A binder for this site on the methyltransferase small domain-containing protein of a Halobacteriovoraceae bacterium faced a mixed surface: a strand edge offering backbone hydrogen bonds, and beside it a helix with hydrophobic side chains set among glutamates.

Target: MDYHQPRFYHFSEDSIWLSKKASELSPNACSVLDIGCGSGVVGIETLNRLKSPKELILLEPQVEFLEYIQNNLEFIKRNIEVEIVNQTLERFNPGRKYDLIVSNPPYFNPKESRPSRDINRLKCRTFENLNLFDFVQLAIGHLNPSGEFYFLARQENPDVKKILSELKGFKVIDQFKDVLLLNFVHE

Starting minibinder, 66 residues: MEELKEMLRVFQKHGATVRFKIDAKNIKGVEVEIELDKDELKDNKELKEAALKFAKEFLKYFAKKR

This is the structural model for those sequences.
């Protein structure tokens, strides 16, 4: 897929890897939430691989991504409803829950670690004051009881050990180089 | 598109949540929902001006294509 993306943000093979794993392990999900979706690649790639998806929700706080998300909707291969939500995770209050949550937030993508002269690249840290440990707790609050959450984090992120030791339901399920793929399921 | 982004930033400044609901295969229309506290609208000239400009720019960039 030749997705539209801004020059300050480039999706990676990590996004495709996450999408493949999430869809393989949760193939029957009907609703997909992509948290911090950027240009929407993870959410779209995940949705396209599900058996019978019904809706995709793309949560992105940065307005700079909205035109790219809109243009990327053409890559959705299903007749489903898309909701693009311009809001932070901290303020996201949809009044409902989801079957499958995916996230590759920019803070934890090593290919986005370049010298920071682009103000929009700095803005990709819209989860300011929200470390990975707090992020995952907010995220799982949006899961249906049988829902599953899949996300990426760098192995060296100190919150990974804290998540695995202090929170129930989280596991490392795959690794590529120094990037871990983790999931959460309710016990 | 830059005008639309500026209006969206004004909405964010005032705590609004903006949702775009789209049928992925039949993009005949885009439904936009803006969630606001009722008190934010009263005597808020900046927010009112942003809403009017948003309607104009939205039709220019999103609705007229299909």
């Amino acid at each position: 897929m030749d997705y539209h993306q801004p020059r300050f943000y480039h999706f990676s093979e990590d996004s495709i890897w996450l999408s493949k794993k999430a869809s393989e392990l949760s193939p029957n999900a009907c609703s997909v939430l992509d948290i911090g979706c950027g240009s929407g690649v993870v959410g779209i790639e995940t949705l396209n691989r599900l058996k019978s998806p019904k809706e995709l929700i793309l949560l992105e706080p940065q307005v700079e991504f909205l035109e790219y998300i809109q243009n990327n909707l053409e890559f959705i291969k299903r007749n489903i409803e898309v909701e693009i939500v311009n809001q932070t995770l901290e303020r996201f209050n949809p009044g409902r829950k989801y079957d499958l949550i995916v996230s590759n937030p920019p803070y934890f993508n090593p290919k986005e670690s370049r010298p920071s002269r682009d103000i929009n690249r700095l803005k990709c840290r819209t989860f300011e004051n929200l470390n990975l440990f707090d992020f995952v707790q907010l995220a799982i609050g949006h899961l249906n009881p049988s829902g599953e959450f899949y996300f990426l984090a760098r192995q060296e992120n100190p919150d990974v050990k804290k998540i695995l030791s202090e929170l129930k339901g989280f596991k490392v399920i795959d690794q590529f180089k120094d990037v871990l793929l983790l999931n959460f399921v309710h016990e | 598109m830059e005008e639309l982004k500026e209006m969206l930033r004004v909405f964010q400044k005032h705590g609004a949540t903006v949702r775009f609901k789209i049928d992925a295969k039949n993009i005949k229309g885009v439904e936009v929902e803006i969630e606001l506290d009722k008190d934010e609208l009263k005597d808020n000239k900046e927010l009112k001006e942003a809403a009017l400009k948003f309607a104009k720019e939205f039709l220019k960039y999103f609705a007229k294509k299909r």

Nothing was measured in the lab; structures and outcomes alike were computed predictions. Each variant was made from the best design so far, the incumbent, and compared with it. Residues are the binder's unless marked as the target's.

## Variant 1

Thr17 to Tyr changed a strand residue hydrogen-bonded to target Gln87, and Phe62 to Thr a third-helix residue resting on target Gln70. The variant was expected to bind more weakly than the starting design. It could not be placed reliably on the target, so the cause remained open.

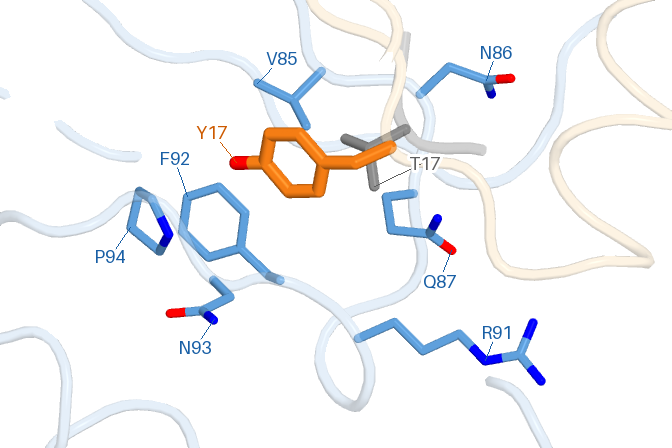
Thr17 to Tyr near target Gln87, with the old side chain gray, the new one orange and target residues blue. Each close-up shows one of several predicted models, with close polar atoms joined by dashes; only those that persist from model to model count as bonds in the text.

## Variant 2

Arg19 to Ile replaced a strand residue that touched target Val85 and paired with target Glu83. Lys13 to Pro, Asp23 to Asn and Phe58 to Leu changed residues with little or no contact. Together they produced far looser predicted binding. No dependable pose emerged; proline may have disrupted the first helix.

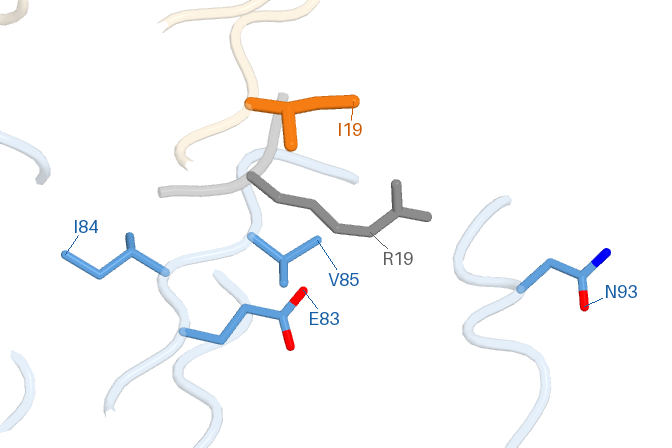
Arg19 to Ile near target Glu83 and Val85, superposed on the earlier design's pose.

## Variant 3

Ala24 to Ser altered a loop residue against target Ile76 and Ile80, while Leu59 to Glu lay off the interface. This sequence was predicted to bind far more tightly and became the incumbent. Ser24 kept the main-chain bond to target Ile80 and added hydrogen bonds to the backbone of target Arg78 and Ile80. A small hydroxyl probably suited that loop, though Glu59 may have contributed.

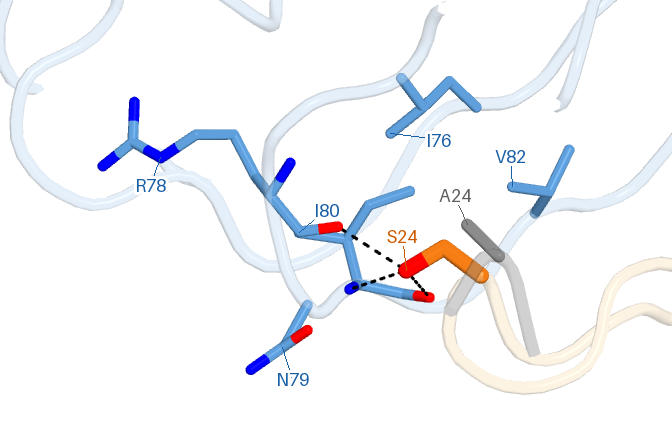
Ala24 to Ser beside target Ile76, Arg78 and Ile80.

## Variant 4

Lys21 to Ile and Ile22 to Tyr changed strand neighbors, the first touching target Glu83, the second target Leu73 and Ile84. In a word, the prediction was neutral, and the incumbent stayed. Ile21 shifted to target Glu81 and Tyr22 hydrogen-bonded to target Gln70, gains perhaps offset by lost packing nearby.

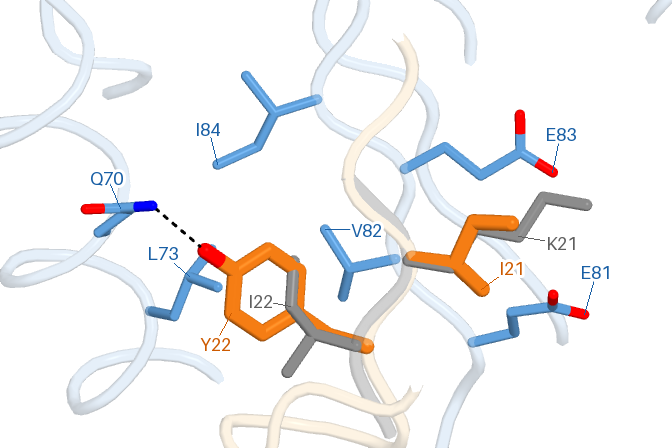
Lys21 to Ile and Ile22 to Tyr with target Gln70, Leu73 and Glu81.

## Variant 5

Ile22 to Tyr returned with Val18 to Phe, at a strand position whose backbone paired with target Asn86. Predicted affinity was severely compromised. That pairing survived and Tyr22 again reached target Gln70, so the contacts explained little. Since tyrosine had been tolerated before, I suspected the bulk of Phe18.

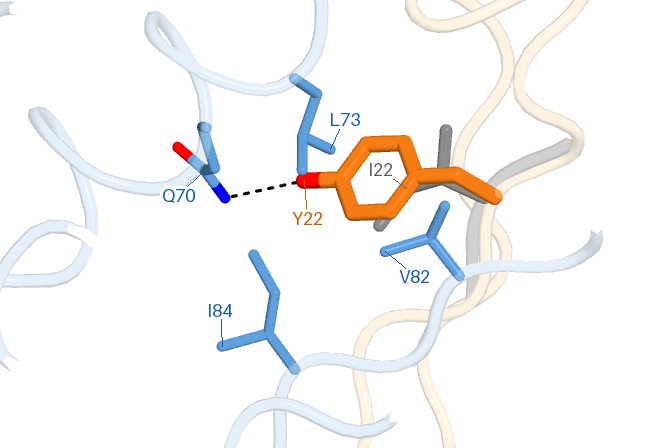
Ile22 to Tyr among target Gln70, Leu73 and Ile84.

## Variant 6

Phe20 to Trp enlarged a strand residue lying on target Leu66 and Ile84. Arg19 to Ile and Asp23 to Asn returned alongside it, with Arg66 to His at the noncontacting terminus. The variant was expected to bind more tightly, and all four substitutions were kept.

Trp20 preserved the packing and added a hydrogen bond to target Asn86. Ile19 still covered target Glu83 and Val85, without the salt bridge, and Asn23 hydrogen-bonded to target Glu81. Both the larger ring and the removal of a negative charge near glutamate plausibly helped, but neither was isolated.

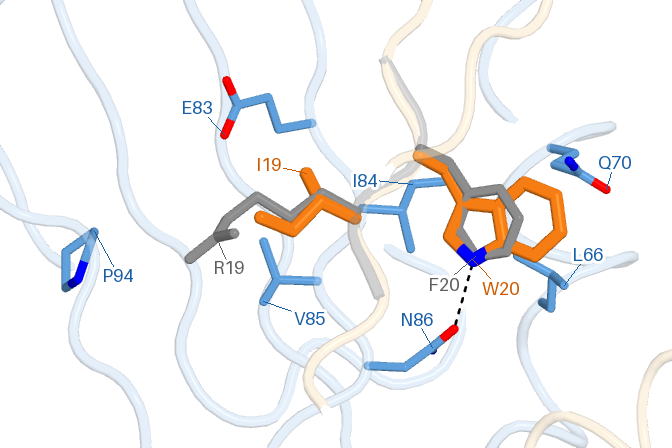
Phe20 to Trp and Arg19 to Ile against target Leu66 and Glu83 through Asn86.

## Variant 7

Met1 to Trp replaced a contact with target Glu67, and Ile27 to Asp a loop contact with target Leu73 and Glu74. The pair produced looser modelled binding. Trp1 spread onto target Leu66 and Gln70, but Asp27 disengaged, as a carboxylate might when facing leucine and glutamate.

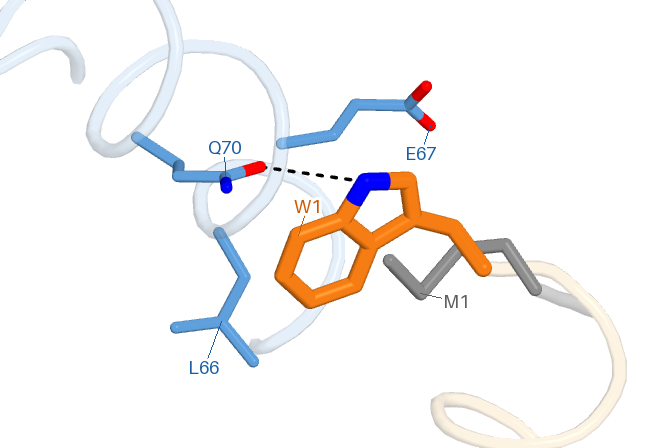
Met1 to Trp near target Leu66, Glu67 and Gln70.

## Variant 8

Leu8 to Asn and Arg9 to Lys altered first-helix residues on target Val63, the arginine also pairing with target Glu64. Val18 to Thr and Ile22 to Val changed backbone-paired strand positions. This sequence was predicted to bind far more loosely. The strand pairing held and Asn8 hydrogen-bonded to target Asn86, but Trp20 no longer did; Lys9 lost the salt bridge, and Val22 missed target Ile84. Several losses probably added up.

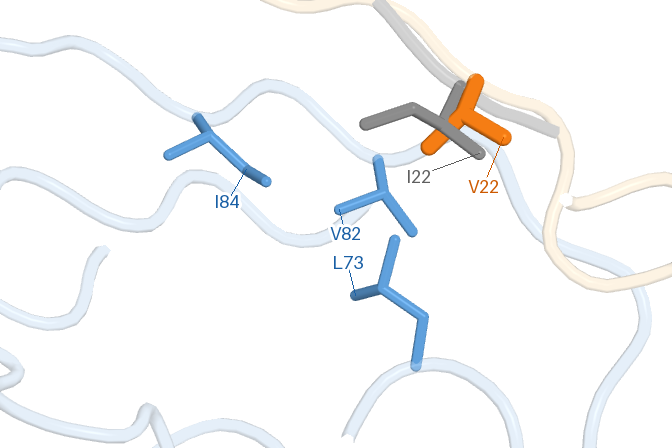
Ile22 to Val beside target Leu73, Val82 and Ile84.

## Variant 9

Lys5 to Met replaced a first-helix salt bridge to target Glu67, and Ala16 to Ser a loop residue whose backbone bonded to target Gln87. Ile19 to Met and Ile27 to Thr changed contacts with the target's strand and helix, respectively. The computed verdict was much worse. The salt bridge and hydrogen bond disappeared, Met19 lost target Glu83, and Thr27 lost target Glu74, leaving no single culprit.

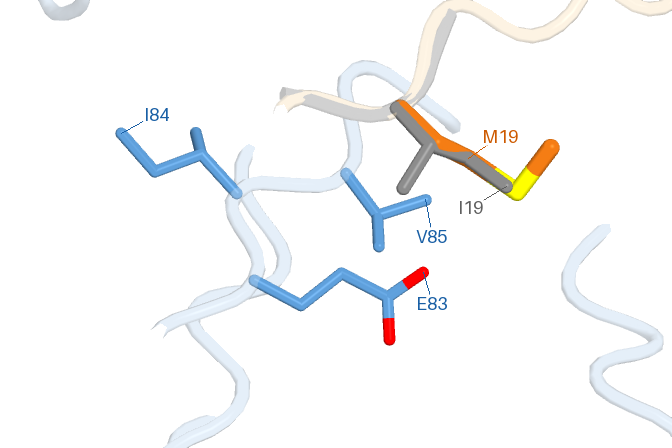
Ile19 to Met over target Glu83 and Val85.

## Variant 10

Lys21 to Arg and Lys25 to Arg retained positive charges against target Glu83 and Asn79, respectively. Predicted affinity was essentially conserved, and neither was kept. Both contacts persisted, and Arg21 gained a salt bridge to target Glu83, perhaps worth little in competition with water.

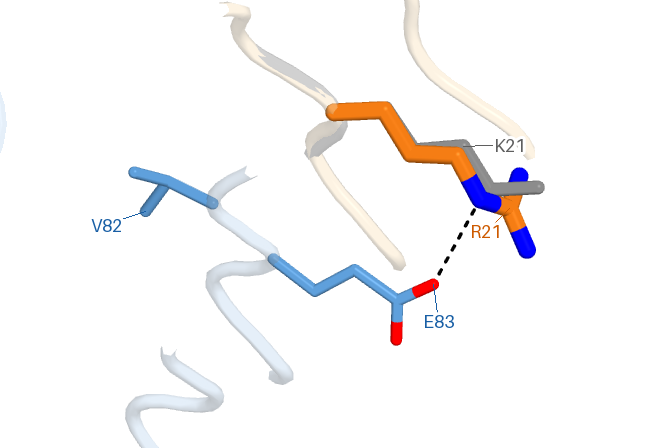
Lys21 to Arg beside target Val82 and Glu83.

## Variant 11

Ile27 to Leu reshaped the side chain on target Leu73 and Glu74, while Lys60 to Glu lay outside the interface. The variant was expected to bind about as tightly as the incumbent, which stayed. Leu27 made the same contacts, suggesting that either hydrophobic shape served.

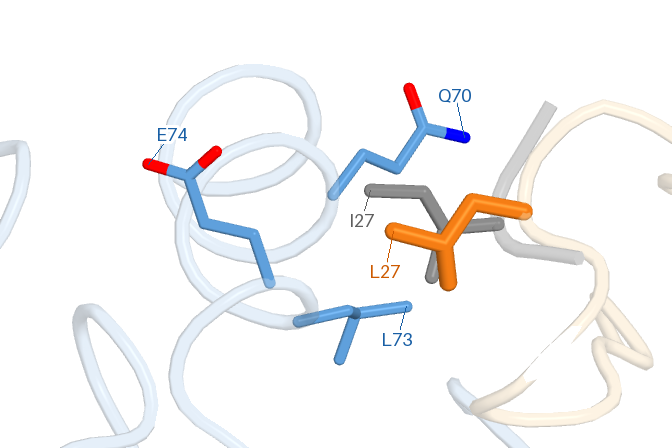
Ile27 to Leu against target Leu73 and Glu74.

## Variant 12

Leu8 to Met changed a contact with target Val63, and Lys65 to Leu a noncontacting third-helix residue. They produced tighter predicted binding and were carried forward. Met8 retained target Val63 and reached target Leu66 and Asn86, its flexible chain plausibly filling space between helix and strand. Other contacts shifted too: Tyr61 gained a hydrogen bond to target Gln70, while Trp20 lost its bond to target Asn86 and Ile27 its packing. An indirect contribution from Leu65 remained possible.

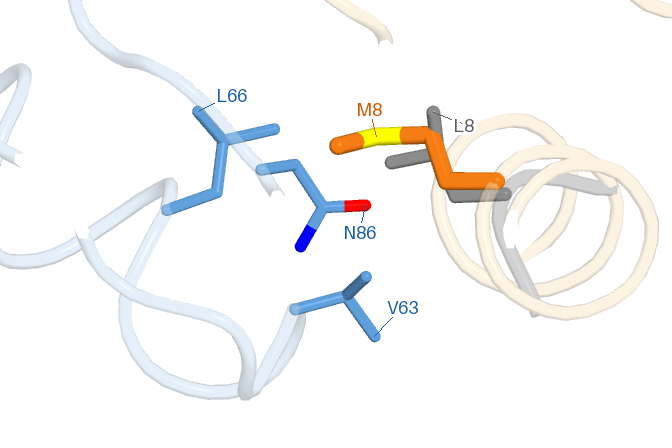
Leu8 to Met among target Val63, Leu66 and Asn86.

## Variant 13

Lys5 to Met revisited the lysine touching target Val63 and Glu67, now with Lys38 to Asp, off the interface in the second helix. This sequence was predicted to bind more loosely. Met5 kept the valine contact but lost the salt bridge, as in variant 9, suggesting that the charge mattered.

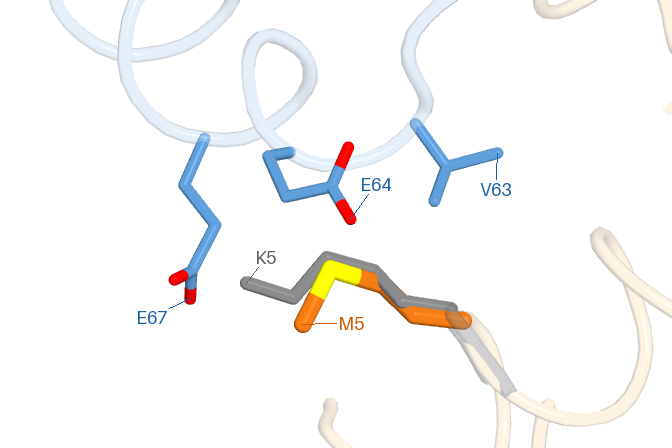
Lys5 to Met near target Val63, Glu64 and Glu67.

## Variant 14

Trp20 to Ile removed the ring on target Leu66 and Ile84, and Ile27 to Leu changed a residue now only grazing the target. The prediction, in short, was much worse. Ile20 kept its backbone bond to target Ile84 but stopped packing against it. With Leu27 tolerated earlier, the missing ring was the likelier cause.

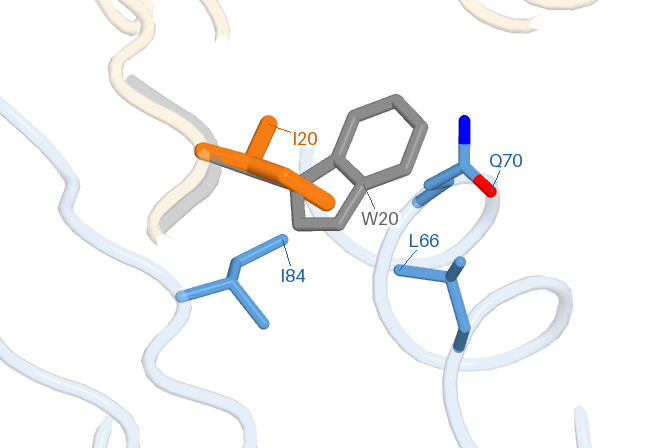
Trp20 to Ile beside target Leu66 and Ile84.

## Variant 15

Gly15 to Asp altered a loop skimming target Gln87 and Arg91, and Lys21 to Ile again replaced the contact with target Glu83. Predicted affinity was reduced. Asp15 formed a salt bridge with target Arg91, but Ile21 moved onto target Glu81, and Asn23 lost its hydrogen bonds to target Asn79 and Glu81. That might explain the contrast with variant 4, which lacked Asn23, although losing glycine's flexibility could also have hurt.

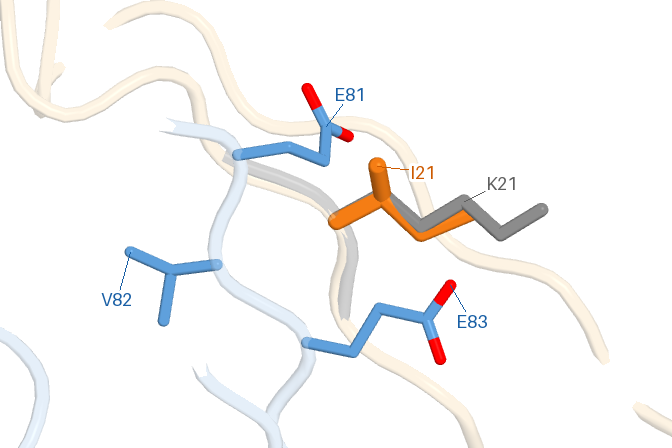
Lys21 to Ile near target Glu81 and Glu83.

## What the predictions favored

The best design was variant 12, predicted to bind far better than the start, with a confidently modelled interface. It carried Met8, Ile19, Trp20, Asn23, Ser24, Glu59, Leu65 and His66.

Final sequence: MEELKEMMRVFQKHGATVIWKINSKNIKGVEVEIELDKDELKDNKELKEAALKFAKEFEKYFAKLH

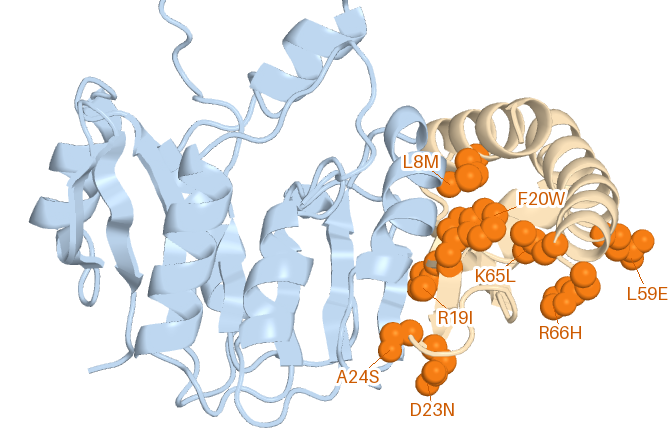
The final complex, with the target pale blue, the binder pale orange and substituted side chains as orange spheres.

Substitutions always came in groups, so individual preferences remained inferences. The predictions favored a strand pairing through positions 18, 20 and 22 with the backbone of target Asn86, Ile84 and Val82, followed by small polar residues, Asn23 and Ser24, hydrogen-bonding around the target's loop. They favored a large aromatic at 20, methionine at 8 and isoleucine at 19 and 22 for packing, with Lys5 and Arg9 answering target Glu67 and Glu64.

They disfavored designs that shrank position 20, enlarged 18, neutralized 5 or put an acid at 27. Extra peripheral salt bridges brought no evident predicted gain.